Scientist: The target is the ribosome assembly RNA-binding protein YhbY, from Bacillota: MLTGKQRSYLKSLANTMDPIFQVGKYGITDNFIKQVDDALEKRELLKIKVLNNSLLDAKEVASELAEKVNAEFVQSIGNKFVLYRESKKNKKIILP

The starting minibinder is: MKTYTFIKEGKKFIIRKEGDKYFFEIEDSKGEANEFAADEDQIDYFSDEMQEILREGIEKFKQQ

Predicted complex (target, then binder):
Amino acid sequence: MLTGKQRSYLKSLANTMDPIFQVGKYGITDNFIKQVDDALEKRELLKIKVLNNSLLDAKEVASELAEKVNAEFVQSIGNKFVLYRESKKNKKIILP
Amino acid sequence: MKTYTFIKEGKKFIIRKEGDKYFFEIEDSKGEANEFAADEDQIDYFSDEMQEILREGIEKFKQQ
């Protein structure tokens, strides 16, 4: 579980990030979950966009995905959200 | 709009470019697809195997 200070630090890192993954009308497919899981292991911090044409609620998508990839929810801004998971092999982010 | 389509490992990849970003639509055998957006710095987010596929796809997109 992230502390308030750790969450604030992660938010500051995520502020300059562009989203790399996009959730469309098919939602959170098994392939999407696998790609997110692999990316979290390599980079630990990801920003994801929920496309308008998906008709999905970004907060619901974020909650479901975070649970499925065992990640921490960091923030939600509009149709984007940020996930964090500490990497087992490639630790890059040092939390305060 | 210019696109490049190829099949790798039973999945259909469709590459397009909007501005400075590449978008990759990956369609599985069921016809379900997800879209990924990446510039060159963001390709490293993918597995090593996927990085090879995506980098090769971008190269061929540029050559057409």

All structures here, and each change's effect on binding, are computed rather than measured.

The first design changes binder glutamate 32 to tryptophan and phenylalanine 36 to leucine, both in strand 4. How does it fare?

Colleague: It ranks worse, so the start remains the incumbent. Glu32 originally rests against target Tyr26, and Phe36 against target Phe21, Phe32 and Gln35. The variant has no reliable placement. Leucine may fill that aromatic patch poorly, but either substitution could be responsible.

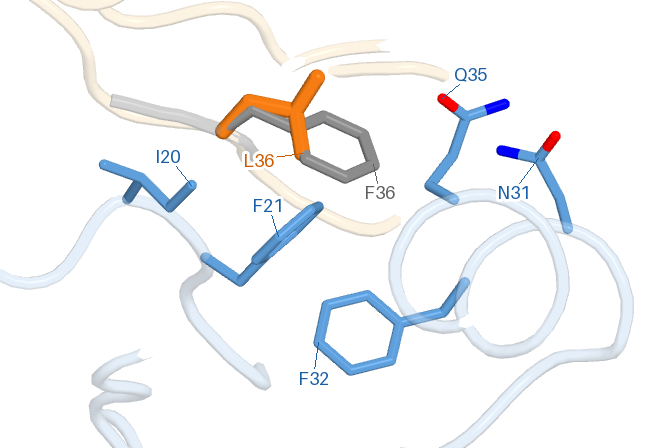
Binder phenylalanine 36 to leucine near target Phe21, Phe32 and Gln35, with the old side chain gray, the new orange and target residues blue. Each close-up shows one of several predicted models, with close polar atoms joined by dashes; a bond that most other predictions lack is treated as absent in the text.

Scientist: What about lysine 11 to leucine in strand 2, with glutamate 32 to arginine?

Colleague: That ranks far better and becomes the incumbent. Position 11 still grazes target Asn31, Arg32 keeps the contact with target Tyr26, and binder Gln42 gains a hydrogen bond to target Asp18. Arginine may suit an aromatic neighbor better than glutamate does, though neither substitution is isolated.

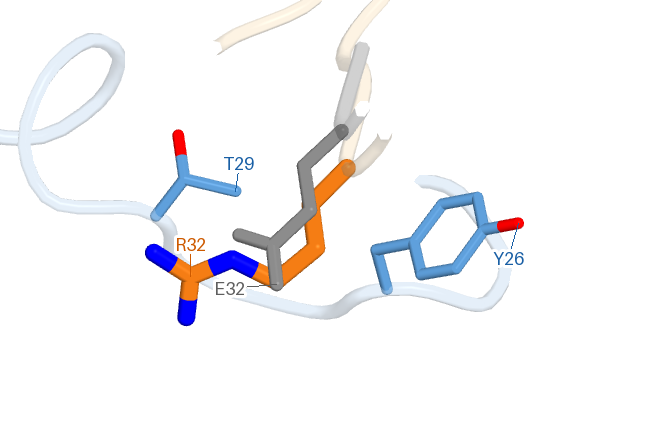
Binder glutamate 32 to arginine, beside target Tyr26 and Thr29.

Scientist: And asparagine 34 to aspartate and alanine 38 to leucine in strand 4, plus aspartate 48 to alanine in helix 2?

Colleague: Far worse, with no dependable pose. In the incumbent, Asn34 hydrogen-bonds to target Thr29 and the Gly27 backbone, Ala38 brushes target Ile20, and Asp48 forms a salt bridge with target Lys42. Losing the amide donor or the bridge could matter, as could leucine's bulk.

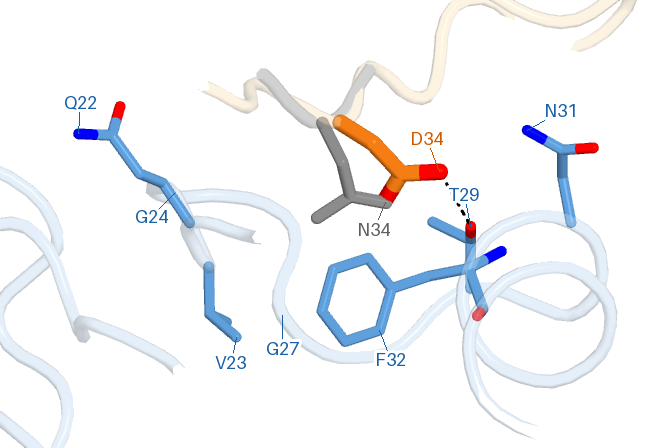
Binder asparagine 34 to aspartate, near target Gly27, Thr29 and Phe32.

Scientist: What does glycine 31 to alanine do alone, in strand 4?

Colleague: It ranks far worse. Gly31 only skims target Tyr26, yet the variant cannot be placed confidently. Contacts don't explain this; perhaps the position needs glycine's small size or backbone freedom.

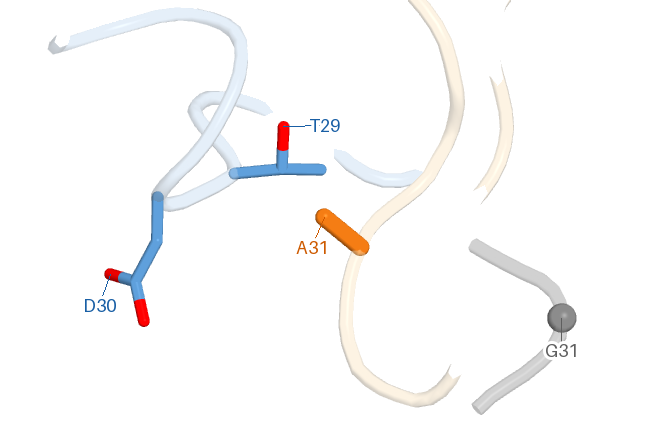
Binder glycine 31 to alanine, overlaid on the earlier pose, near target Thr29 and Asp30.

Scientist: Suppose we combine alanine 33 to arginine and phenylalanine 36 to tyrosine in strand 4 with aspartate 44 to serine in helix 1?

Colleague: The design ranks better, and all three carry forward. Position 33 still grazes target Tyr26, and Tyr36 preserves phenylalanine's contacts. Ser44 hydrogen-bonds to target Arg43, which Asp44 scarcely reached in the previous incumbent. Binder Arg32 adds contact with target Thr29, while Asn34 loses its bond to target Gly27. The serine bond may help, but credit can't be assigned.

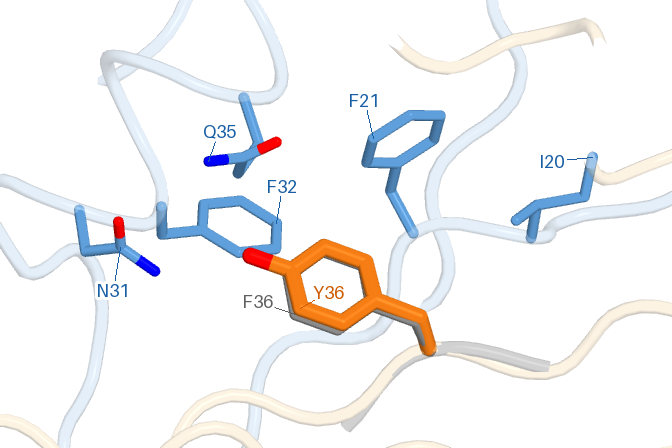
Binder phenylalanine 36 to tyrosine, near target Phe21, Phe32 and Gln35.

Scientist: How about alanine 37 to leucine in strand 4, tyrosine 45 to phenylalanine in helix 1, and phenylalanine 46 to glutamine in the following loop?

Colleague: Together they rank far worse, leaving the pose uncertain. The incumbent's Ala37 bonds backbone to backbone with target Ile20, Tyr45 lies against target Ile20, Arg43 and Leu46, and Phe46 covers target Ile20 and Phe21. Polar glutamine may suit that greasy surface poorly, although all three are suspects.

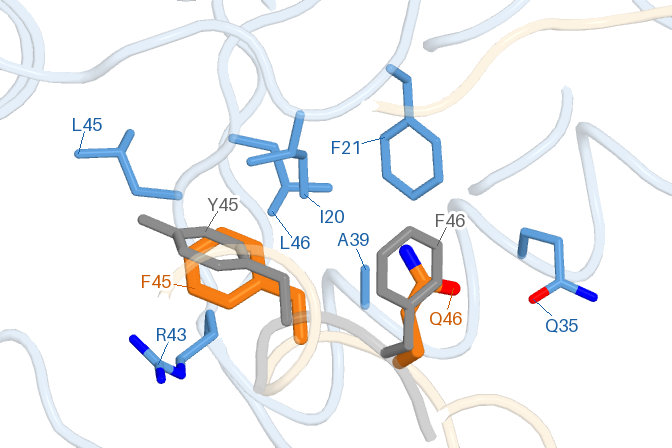
Binder tyrosine 45 to phenylalanine and phenylalanine 46 to glutamine, near target Ile20, Phe21 and Arg43.

Scientist: And tyrosine 36 to phenylalanine, alanine 37 to proline and alanine 38 to isoleucine?

Colleague: This also ranks far worse, without a trustworthy pose. The substitutions affect Tyr36's aromatic contacts and both alanines' contacts with target Ile20. Phenylalanine served in earlier incumbents, so I suspect proline, which lacks the backbone hydrogen used in strand pairing.

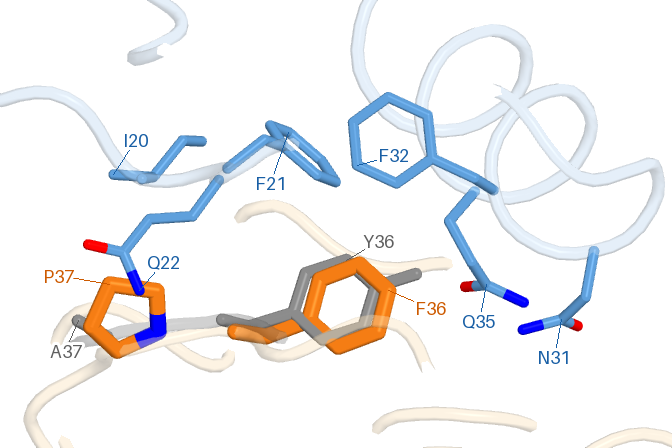
Binder tyrosine 36 to phenylalanine and alanine 37 to proline, near target Ile20, Phe21 and Phe32.

Scientist: In helix 1, what follows from serine 44 to glutamine and tyrosine 45 to glutamate?

Colleague: A worse ranking. Gln44 loses the hydrogen bond to target Arg43 and only brushes Lys42. Glu45 still meets target Ile20 and Arg43, adding a salt bridge to the latter, but gives up Leu46. Binder Asn34 regains its bond to target Gly27. Apparently these gains don't repay the losses.

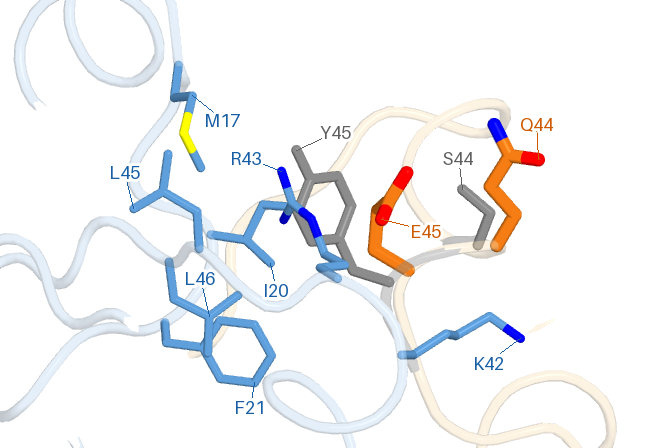
Binder serine 44 to glutamine and tyrosine 45 to glutamate, near target Lys42, Arg43 and Leu46.

Scientist: What if we revert arginine 33 to alanine?

Colleague: It ranks better and takes over as incumbent. Either residue hardly touches target Tyr26, but binder Asn34 recovers its bond to the target's Gly27 backbone, which may explain the gain. The earlier improvement therefore seems to come from binder Tyr36, Ser44 or both.

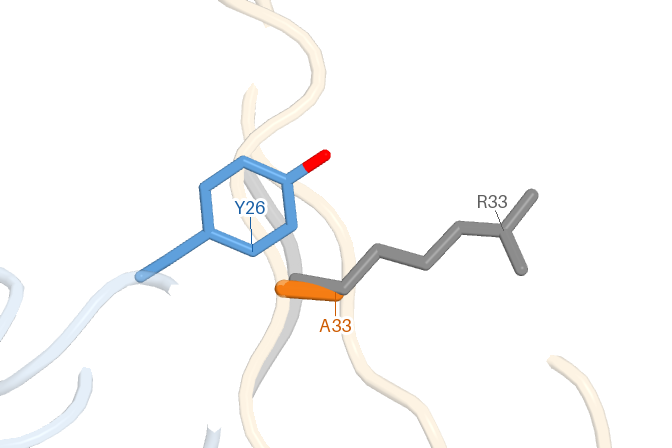
Binder arginine 33 to alanine, beside target Tyr26.

Scientist: How do arginine 32 to asparagine and serine 44 to aspartate compare?

Colleague: They rank worse. Shorter Asn32 keeps target Tyr26 but loses Thr29, and Asp44 lacks the hydrogen bond to target Arg43, despite its complementary charge. Target Gln35 also trades contact with binder Tyr36 for Met50. Any of these shifts might contribute.

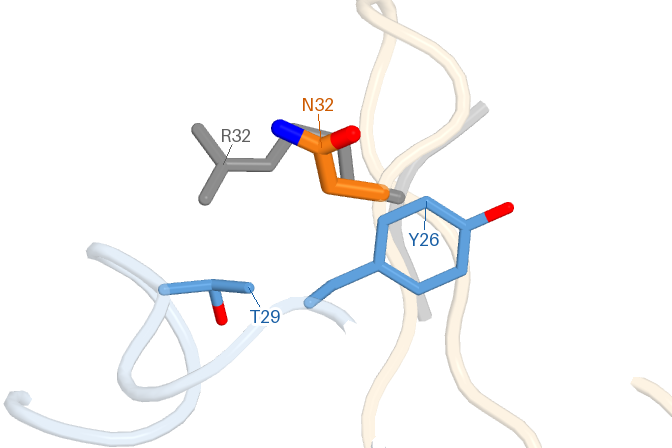
Binder arginine 32 to asparagine, beside target Tyr26 and Thr29.

Scientist: And glycine 31 to methionine, with glutamine 51 to tryptophan in helix 2?

Colleague: That design ranks far worse and sits differently on the target. Position 31 now skims target Gln35 instead of Tyr26, while position 51 loses its light touch on target Lys42 and finds no steady partner. This fits a need for glycine, though tryptophan may share the blame.

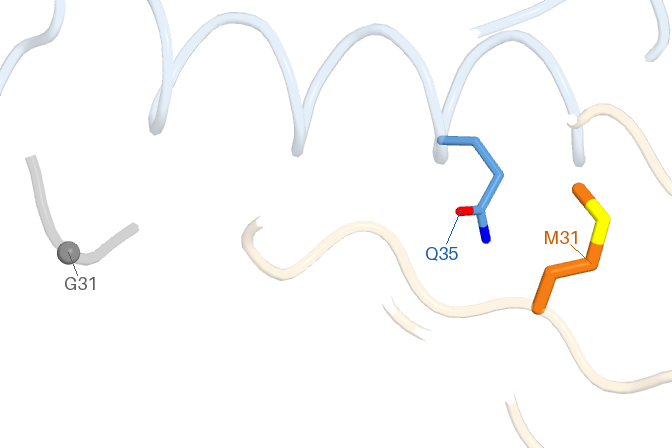
Binder glycine 31 to methionine near target Gln35, with the old binder overlaid on the new pose.

Scientist: What about glutamate 18 to aspartate in strand 2 and lysine 21 to arginine in strand 3?

Colleague: The pair ranks worse. Binder position 18 has no lasting target contact either way. Arg21 loses lysine's salt bridge to target Asp18, merely grazing it, Pro19 and Gln22, so charge alone seems insufficient. Target Gln35 gains a bond to binder Ser47's backbone and contact with Met50, but loses Tyr36.

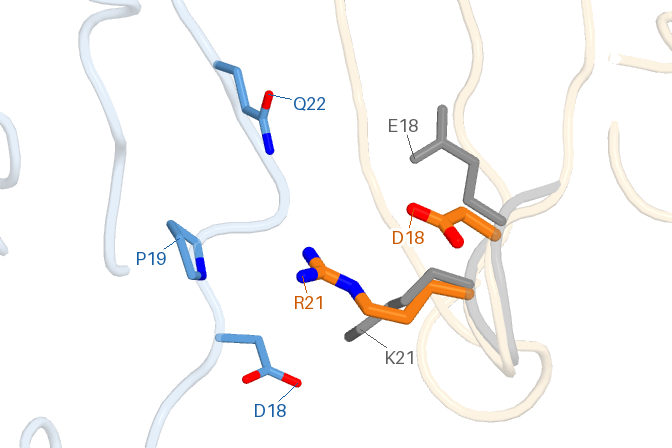
Binder lysine 21 to arginine and glutamate 18 to aspartate, with target Asp18, Pro19 and Gln22.

Scientist: Consider lysine 21 to alanine, arginine 32 to glutamate and tyrosine 36 to glutamate. Where does that land?

Colleague: It ranks far worse, and no convincing pose emerges. It removes the side chains that pair with target Asp18, lie along Tyr26 and Thr29, and cover Phe21 and Phe32. A carboxylate among those phenylalanines is probably costly, but its share is unknown.

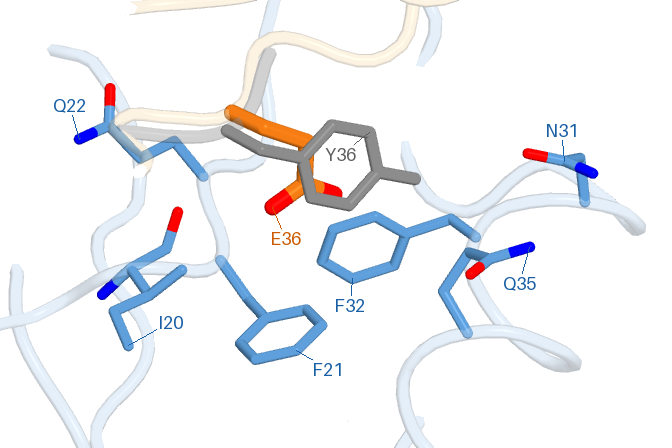
Binder tyrosine 36 to glutamate, overlaid on the earlier pose, near target Phe21 and Phe32.

Scientist: And methionine 50 to serine, in helix 2?

Colleague: Far worse. Both residues make only glancing contact with target Gln35, so the interface offers no explanation. Methionine might support the binder's own core.

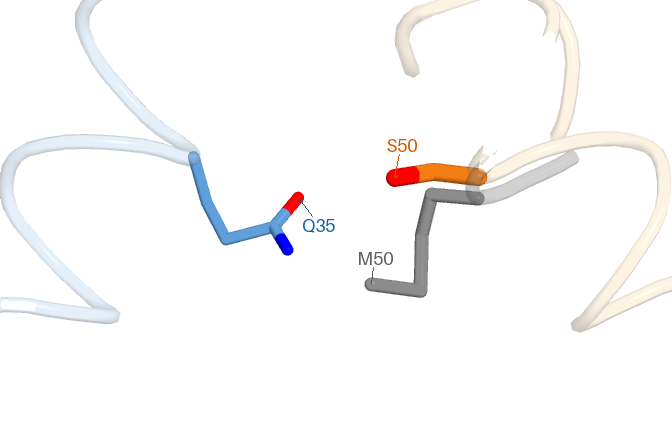
Binder methionine 50 to serine, beside target Gln35.

Scientist: What does tyrosine 45 to leucine do?

Colleague: It ranks far worse, with no secure placement. Tyr45 spans target Ile20, Arg43 and Leu46, and smaller, branched leucine presumably cannot replace that broad ring. Designs with phenylalanine or glutamate here also fell, though alongside other substitutions.

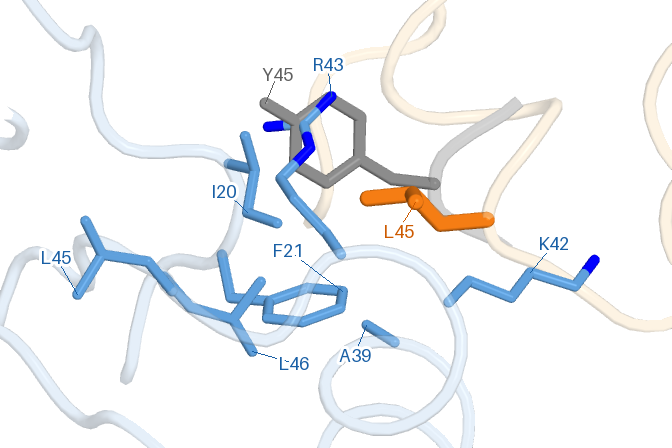
Binder tyrosine 45 to leucine, near target Ile20, Arg43 and Leu46.

Scientist: How about arginine 32 to lysine, alanine 37 to serine and serine 44 to aspartate?

Colleague: This ranks worse than the incumbent. Ser37 preserves the backbone bond to target Ile20, and binder Met50 settles against target Gln35. However, Lys32 keeps target Tyr26 without Thr29, and Asp44 again lacks the bond to target Arg43, both plausible costs.

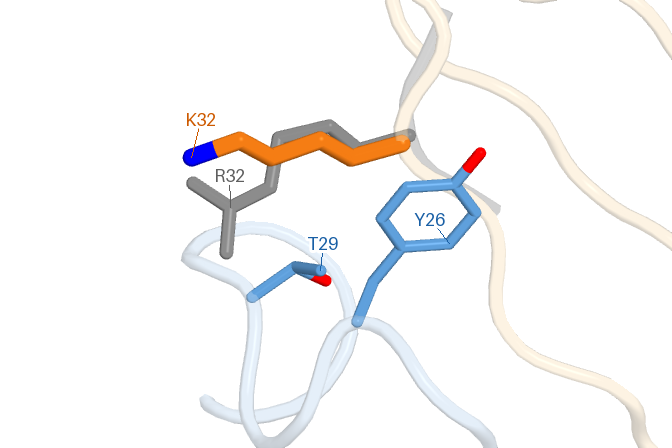
Binder arginine 32 to lysine, beside target Tyr26 and Thr29.

Scientist: And alanine 37 to proline by itself?

Colleague: It ranks far worse and cannot be positioned reliably. Proline alone is enough, probably because it disrupts the strand pairing in which Ala37 bonds to target Ile20.

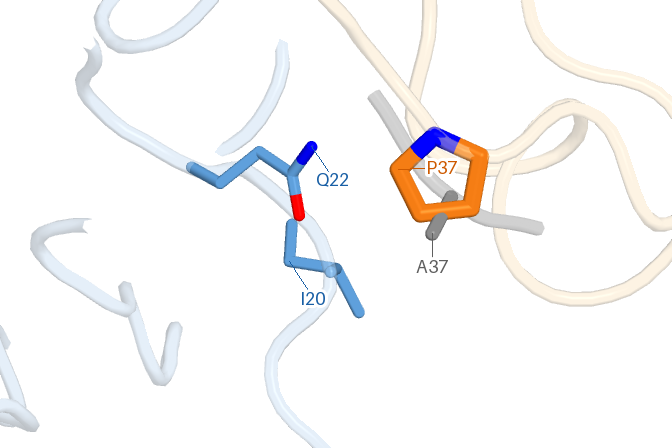
Binder alanine 37 to proline, near target Ile20 and Gln22.

Scientist: Which design is best overall?

Colleague: The incumbent, carrying lysine 11 to leucine, glutamate 32 to arginine, phenylalanine 36 to tyrosine and aspartate 44 to serine. It ranks far better than the start, with a confidently predicted interface. Its sequence is: MKTYTFIKEGLKFIIRKEGDKYFFEIEDSKGRANEYAADEDQISYFSDEMQEILREGIEKFKQQ

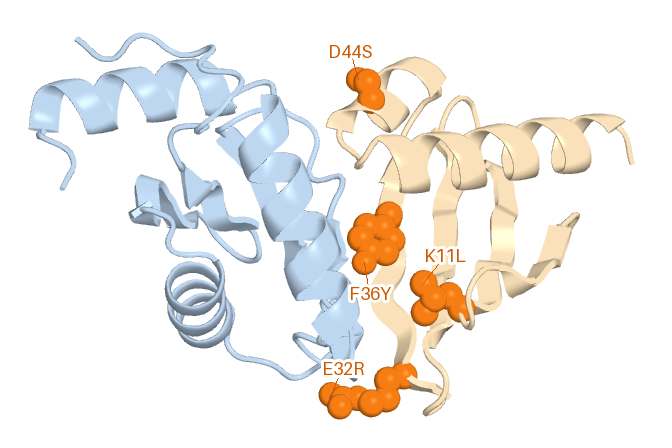
The final complex, with the target pale blue, the binder pale orange and side chains differing from the start as orange spheres.

Scientist: So what does this target want from a binder?

Colleague: The predictions favor a binder strand whose Glu35 and Ala37 pair through their backbones with target Gln22 and Ile20. They favor aromatic side chains at binder positions 36, 45 and 46, covering the target's hydrophobic Ile20, Phe21, Phe32 and Leu46.

Around these, they favor a long arginine at 32 along target Tyr26 and Thr29, an amide at 34 bonding to target Gly27 and Thr29, and a small hydroxyl side chain at 44 for target Arg43. Binder Lys21 and Asp48 supply opposite charges to target Asp18 and Lys42. Most of these preferences rest on combined substitutions.

The clearest warnings come from single substitutions in the binder: avoid proline at 37, leucine at 45 and arginine at 33, and keep Gly31 and Met50, however little they touch the target.